# Exploring a nanobody's interface with a plant AMP-binding enzyme domain

The target is an AMP-binding enzyme C-terminal domain-containing protein from Pentapetalae, a group of flowering plants; the sequence may cover just one domain. The site consists mainly of two loops, their adjoining strands and a helix, and the binder is a nanobody.

Target sequence: MMMCGSEKEVESVLYWNPAVNEAAVVAKPDKFYGVTPCAFVCLKSAGLDCSVPSEDIMEFCKERLPHFLAPKTVVFTEALPKTSTVQKFVLREIAMSVG

Starting nanobody: QVQLVESGGGLVQAGGSLRLSCAVSGRISSTYSAGWFRQAPGKEREFVATIRSSSGSTLYADSVKGRFTISRDTAKNMVFLQMNSLKIEDTALYYCAVPQYVTILGIRIEPPNPYWGQGTQVTVSS

Here is the predicted structure of the unmutated complex.
């Protein structure tokens, strides 16, 4: 079960990945788990480095986090929606649209 | 709907320099991220460099850091790769790439297949 504050824990781990420029994590509804972490990731390569697939990001997290906190979904994006902070309500809406 | 045409490749001696160009045309916003990749015979395509649309920040493969510089001319819709201190192992077909986007709720989501050019050959001799 994904708890309040868990998103920042996952985000902190993602920022240790040398390929990651920015990341934000939201809860995504899941048929089997109730909710799972969904990571929105901006790569330093702007998604052009095909050698960093979503599975690599997931595995990086599995090695560094409790299993239930590791993202089950990774979405690459060019930029995160921000004003002064990341607008997670937009990301949650997108996460519900992504299968 | 985006077309990429690379040019500037050729034969050059080790230690020499080349400047590759990528002309970007079609239905594209005034800002876009771009990158260079290369593929040597019998090897997988490998990342060389990127430049990000928003910040203009750059990223380089370790093998080319300090020798190659990516840049762009937004007025001319051109992306460049300046290659200095060329080595025999830099011999490859060089491709320009631009991320393809799907926009969902105003957010650009990157699908796995960017737009690619046809490539320009760089051959470094001893």
């Amino acid at each position: 079960m994904m708890m309040c504050g868990s998103e920042k824990e996952v985000e902190s781990v993602l920022y240790w990945n040398p390929a990651v420029n920015e990341a934000a994590v939201v809860a995504k509804p899941d048929k089997f788990y109730g909710v799972t972490p969904c990571a929105f990731v901006c790569l330093k390569s702007a998604g052009l480095d095909c050698s960093v697939p979503s599975e690599d990001i997931m595995e990086f997290c599995k090695e560094r986090l409790p299993h239930f906190l590791a993202p089950k979904t990774v979405v690459f994006t060019e930029a995160l929606p921000k004003t002064s902070t990341v607008q997670k309500f937009v990301l949650r809406e997108i996460a519900m649209s992504v299968g | 709907q985006v077309q990429l045409v690379e040019s500037g490749g050729g034969l050059v001696q080790a230690g020499g320099s080349l400047r590759l160009s990528c002309a970007v045309s079609g239905r594209i916003s005034s800002t876009y991220s771009a990158g260079w990749f290369r593929q040597a015979p019998g090897k997988e395509r490998e990342f060389v460099a990127t430049i990000r649309s928003s910040s203009g920040s750059t990223l380089y493969a370790d093998s080319v850091k300090g020798r190659f510089t990516i840049s762009r001319d937004t007025a001319k819709n051109m992306v460049f790769l300046q290659m200095n201190s060329l080595k025999i192992e830099d011999t490859a077909l060089y491709y320009c790439a631009v991320p393809q986007y799907v926009t969902i709720l105003g957010i650009r989501i990157e699908p796995p297949n960017p737009y690619w050019g046809q490539g320009t050959q760089v051959t470094v001799s001893s």

All structures and mutation effects here come from computer predictions, not measurements. Numbering is sequential along each chain and follows no antibody scheme. Each design is made from, and compared with, the best so far: the incumbent.

## 1. R108T

In the binder's CDR3, Arg108 lies against target Glu78, forming a salt bridge and a backbone-to-backbone hydrogen bond. What does threonine do here?

Prediction: Computed binding drops sharply, and the starting design stays. No reliable pose emerges. Losing the long, positive side chain probably hurts, and threonine's branching may also disturb the loop.

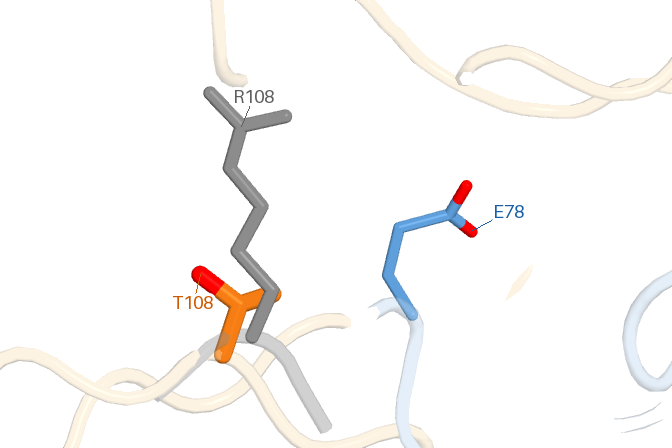
R108T beside target Glu78, with the old side chain gray, the new one orange and target residues blue. In every panel, a dashed line is a polar contact in that particular model; only those that persist from model to model count as bonds in the text.

## 2. I109V

Binder Ile109 rests on target Val75. What follows from shortening it to valine?

Prediction: Predicted binding is far weaker, so isoleucine remains. The complex cannot be modelled confidently, but valine may be too short to fill this hydrophobic contact.

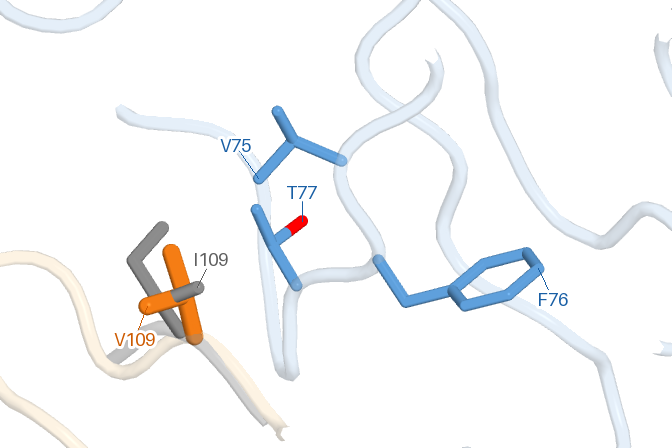
I109V with target Val75, Phe76 and Thr77.

## 3. S55D

Ser55, in the binder's CDR2, has no consistent target contact. How does aspartate fare?

Prediction: Predicted affinity increases greatly, making this design the incumbent. Asp55 grazes target Asn21, and binder Arg52 now packs against that residue. Hydrogen bonds from binder Arg52 and Glu110 to the backbones of target Glu78 and Gly47, respectively, disappear. The negative charge may reposition Arg52, though the contacts do not fully explain so large a gain.

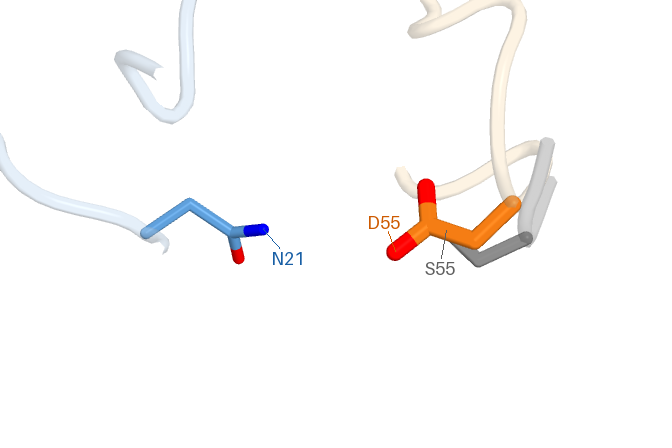
S55D with target Asn21.

## 4. S54G

Binder Ser54 lightly brushes target Glu78 and Ala79. What if it becomes glycine?

Prediction: The design is predicted to bind more weakly and is set aside. Gly54 makes no lasting contact, while binder Arg52 leaves target Lys44 and regains its bond to the Glu78 backbone. Glycine's flexibility may unsettle CDR2.

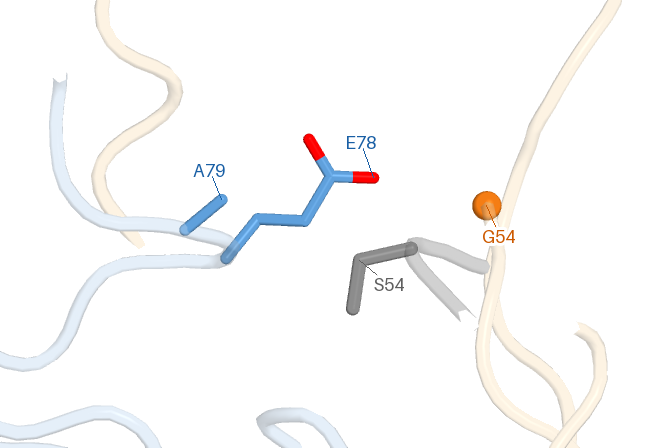
S54G with target Glu78 and Ala79.

## 5. S57T

Binder Ser57, also in CDR2, has no regular partner on the target. Does threonine change anything?

Prediction: Computed binding is essentially unchanged, and the incumbent stands. Thr57 also lacks a stable contact, so its added methyl group probably has little to act on.

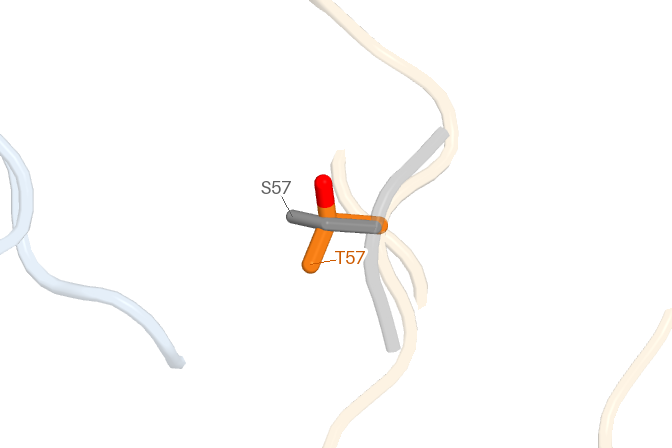
S57T, with no target residue near enough to draw.

## 6. R52I

Binder Arg52 lies against target Asn21, Lys44 and Ala46. What is the effect of isoleucine?

Prediction: Predicted affinity decreases steeply, so arginine stays. The binder's placement becomes uncertain. A shorter, branched, nonpolar residue probably cannot match arginine's reach across this partly polar surface.

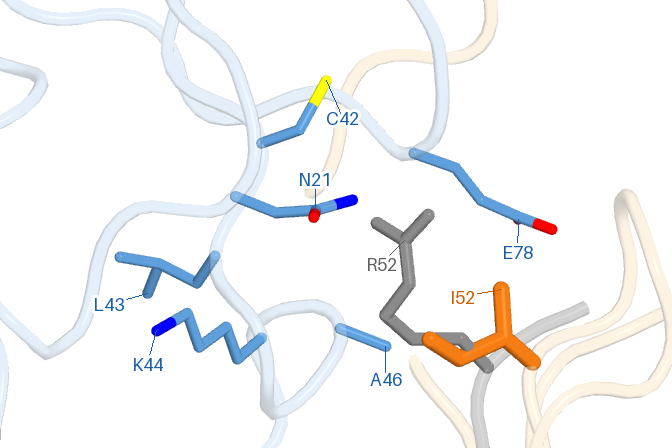
R52I with target residues including Asn21, Lys44, Ala46 and Glu78.

## 7. L59F

Leu59, in the binder's CDR2, touches target Lys44 and Ser45. How does phenylalanine compare?

Prediction: This is expected to be a weaker binder, and leucine is retained. Phe59 keeps Lys44 but loses Ser45, which binder Phe47 picks up. Binder Thr50 loses target Leu48 and binder Arg52 loses target Asn21, although the hydrogen bonds lost with S55D return. The bulky ring seems to shift the surrounding packing.

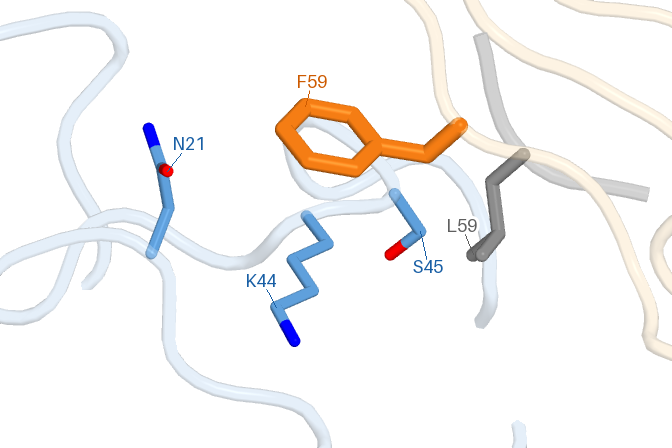
L59F with target Asn21, Lys44 and Ser45.

## 8. I109V

With S55D in place, binder Ile109 still sits on target Val75. How does valine fare in this background?

Prediction: Computed binding again goes far down, leaving the incumbent in place. Once more there is no dependable pose. The same result in both backgrounds suggests that isoleucine's extra carbon matters here.

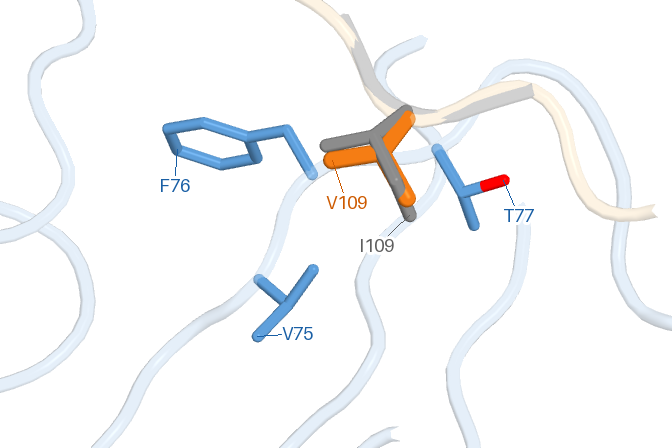
I109V near target Val75, Phe76 and Thr77.

## 9. T50Y

Binder Thr50, in CDR2, nestles against target Ser45 and Leu48. What happens with tyrosine?

Prediction: The design is predicted to bind much more weakly and is dropped. Its geometry is unresolved, but the large ring plausibly crowds the target loop.

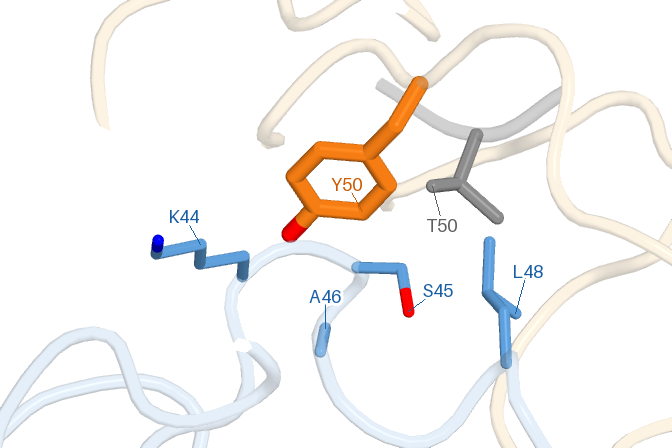
T50Y with target Lys44, Ser45, Ala46 and Leu48.

## 10. I107V

Binder Ile107, in CDR3, meets target Thr77, Pro81 and Ile94. What does trimming it to valine do?

Prediction: Predicted binding is stronger, and I107V joins S55D in the incumbent. Val107 touches the same residues, so the contacts alone do not explain the gain. The smaller side chain may fit more comfortably between the target's loop and helix.

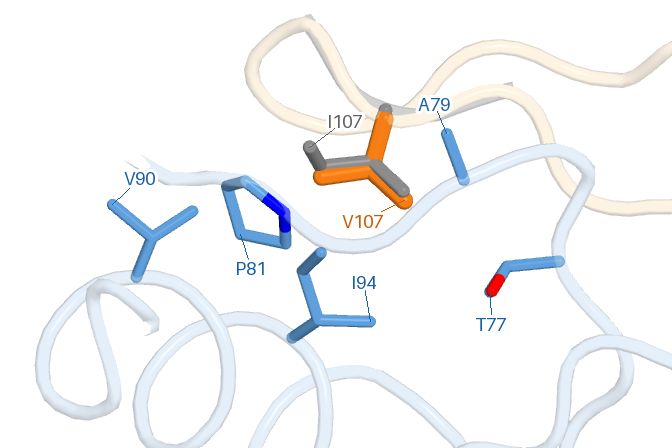
I107V with target residues including Thr77, Pro81 and Ile94.

## 11. R108S

Binder Arg108 still meets target Glu78 through packing, a salt bridge and a backbone hydrogen bond. What if serine takes its place?

Prediction: Predicted affinity decreases, and arginine is kept. Ser108 preserves only the backbone bond, and binder Arg52 loses its packing with target Asn21 and Lys44. Together with R108T, this suggests that short, neutral side chains cannot replace arginine's reach and charge.

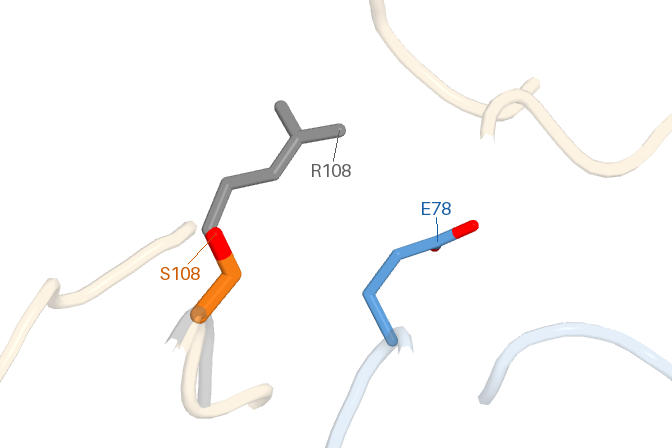
R108S with target Glu78.

## 12. S33D

In the incumbent, CDR1 residue Ser33 only skims target Ala46, Leu48 and Glu78. What comes of aspartate here?

Prediction: Computed binding goes down substantially, so serine stays. No trustworthy arrangement is found. Repulsion between the new carboxylate and target Glu78 is a likely cause.

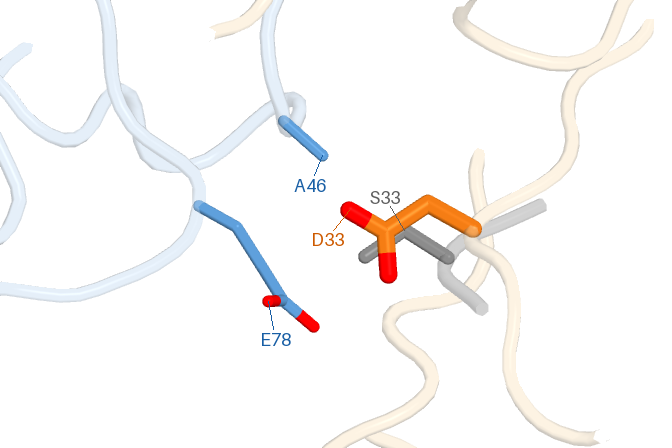
S33D with target Ala46 and Glu78.

## 13. A97Y

Binder Ala97, at the base of CDR3, makes glancing contact with target Leu48. How does tyrosine do?

Prediction: A much weaker binder is expected, and alanine remains. The new contacts cannot be established with confidence. There may be too little room for a ring, either beside Leu48 or within the nanobody itself.

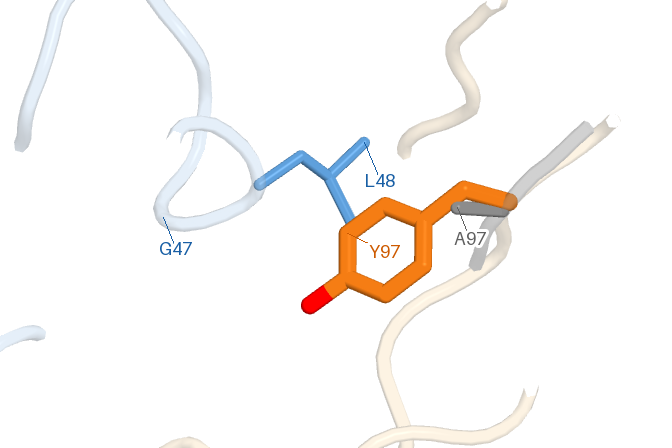
A97Y laid onto the earlier design's pose, with target Gly47 and Leu48.

## 14. E110I

Binder Glu110, in CDR3, contacts target Ala46, Phe76, Thr77 and Glu78, and its backbone hydrogen-bonds to that of Phe76. What does isoleucine change?

Prediction: The design is predicted to bind more tightly and becomes the incumbent. Ile110 keeps all these interactions and adds packing against target Gly47. Both the nonpolar packing and the removal of a negative charge near Glu78 may contribute.

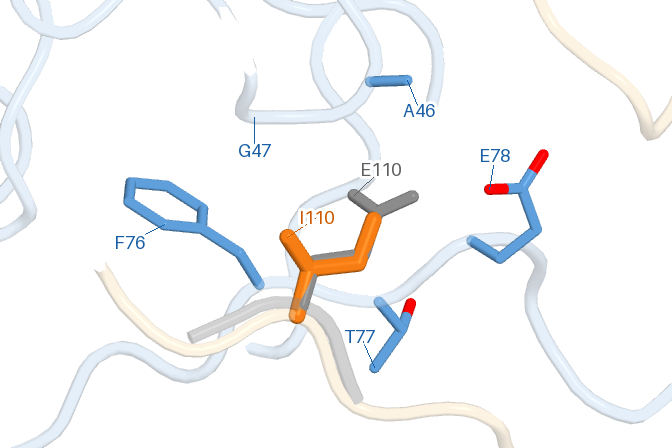
E110I with target Ala46, Gly47, Phe76, Thr77 and Glu78.

## 15. S33R

Binder Ser33 now hydrogen-bonds to target Glu78. What happens when it becomes arginine?

Prediction: Predicted binding is much weaker, and the incumbent holds. Arg33 forms a salt bridge with Glu78, presses on it and target Leu48, and hydrogen-bonds to the target's Ser45 backbone. However, binder Arg52 loses its hydrogen bond to target Asn21 and its packing with Asn21 and Lys44. The bulky newcomer may displace Arg52. Alongside S33D, this points to a preference for a small, neutral residue.

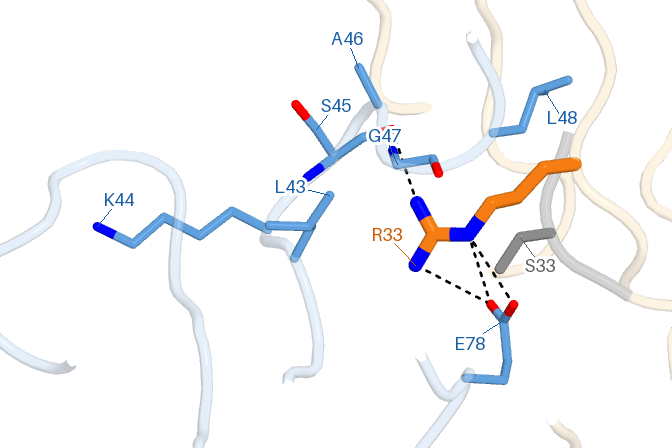
S33R with target residues including Ser45, Leu48 and Glu78.

## 16. L105R

Binder Leu105, in CDR3, leans on Glu93 and Ile94 of the target helix. What does arginine do here?

Prediction: Predicted affinity stays about level, so leucine is kept. Arg105 maintains both contacts and adds a salt bridge to Glu93, while binder Arg52 loses its hydrogen bond to target Asn21. These changes may offset each other, or competition from water may limit the salt bridge's value.

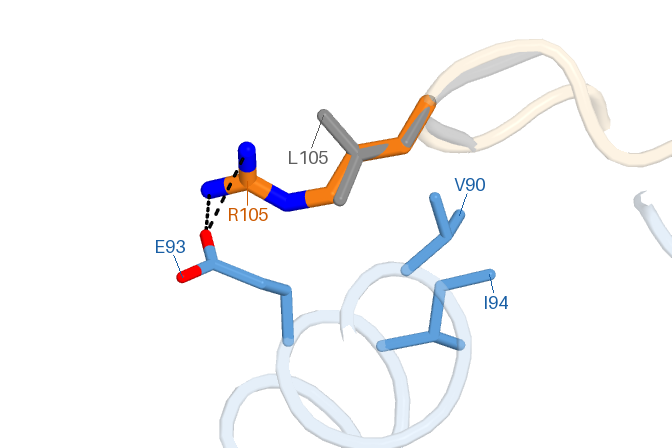
L105R with target Val90, Glu93 and Ile94.

## What does this target want from a binder?

The best design carries S55D, I107V and E110I. Its interface is confidently modelled, and its predicted binding is far stronger than that of the starting nanobody.

Final nanobody: QVQLVESGGGLVQAGGSLRLSCAVSGRISSTYSAGWFRQAPGKEREFVATIRSSDGSTLYADSVKGRFTISRDTAKNMVFLQMNSLKIEDTALYYCAVPQYVTILGVRIIPPNPYWGQGTQVTVSS

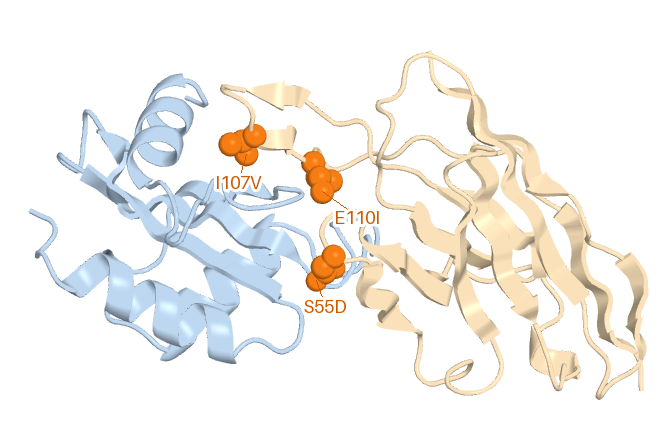
The final complex, with the target pale blue, the binder pale orange and the mutated side chains as orange spheres.

The predictions favor surrounding target Glu78 with hydrogen-bonding partners: binder Ser33, Ser53, Tyr101 and the backbones of Ser54 and Arg108. Among the residues tried, small, neutral serine suits position 33, and arginine suits 108. Negative charge at 33 or 110 is disfavored.

Along CDR3, they favor well-sized hydrophobic side chains: Ile109 on target Val75, Val107 against target Thr77, Pro81 and Ile94, and Ile110 between the two target loops, its backbone paired with target Phe76. The same isoleucine-to-valine mutation raises computed binding at 107 but sharply lowers it at 109. Binder Ile104 and Leu105 cover the target helix, with arginine tolerated at 105.

In CDR2, they favor Arg52 reaching target Asn21, Lys44 and Ala46, with aspartate at 55 and serine over glycine at 54. The target loop from Lys44 to Asp49 rests on binder Phe37, Phe47, Thr50, Leu59, Pro99 and Pro114. Here the predictions argue against aromatic bulk at binder positions 50, 59 and 97, and against new contacts that come at the expense of Arg52's packing.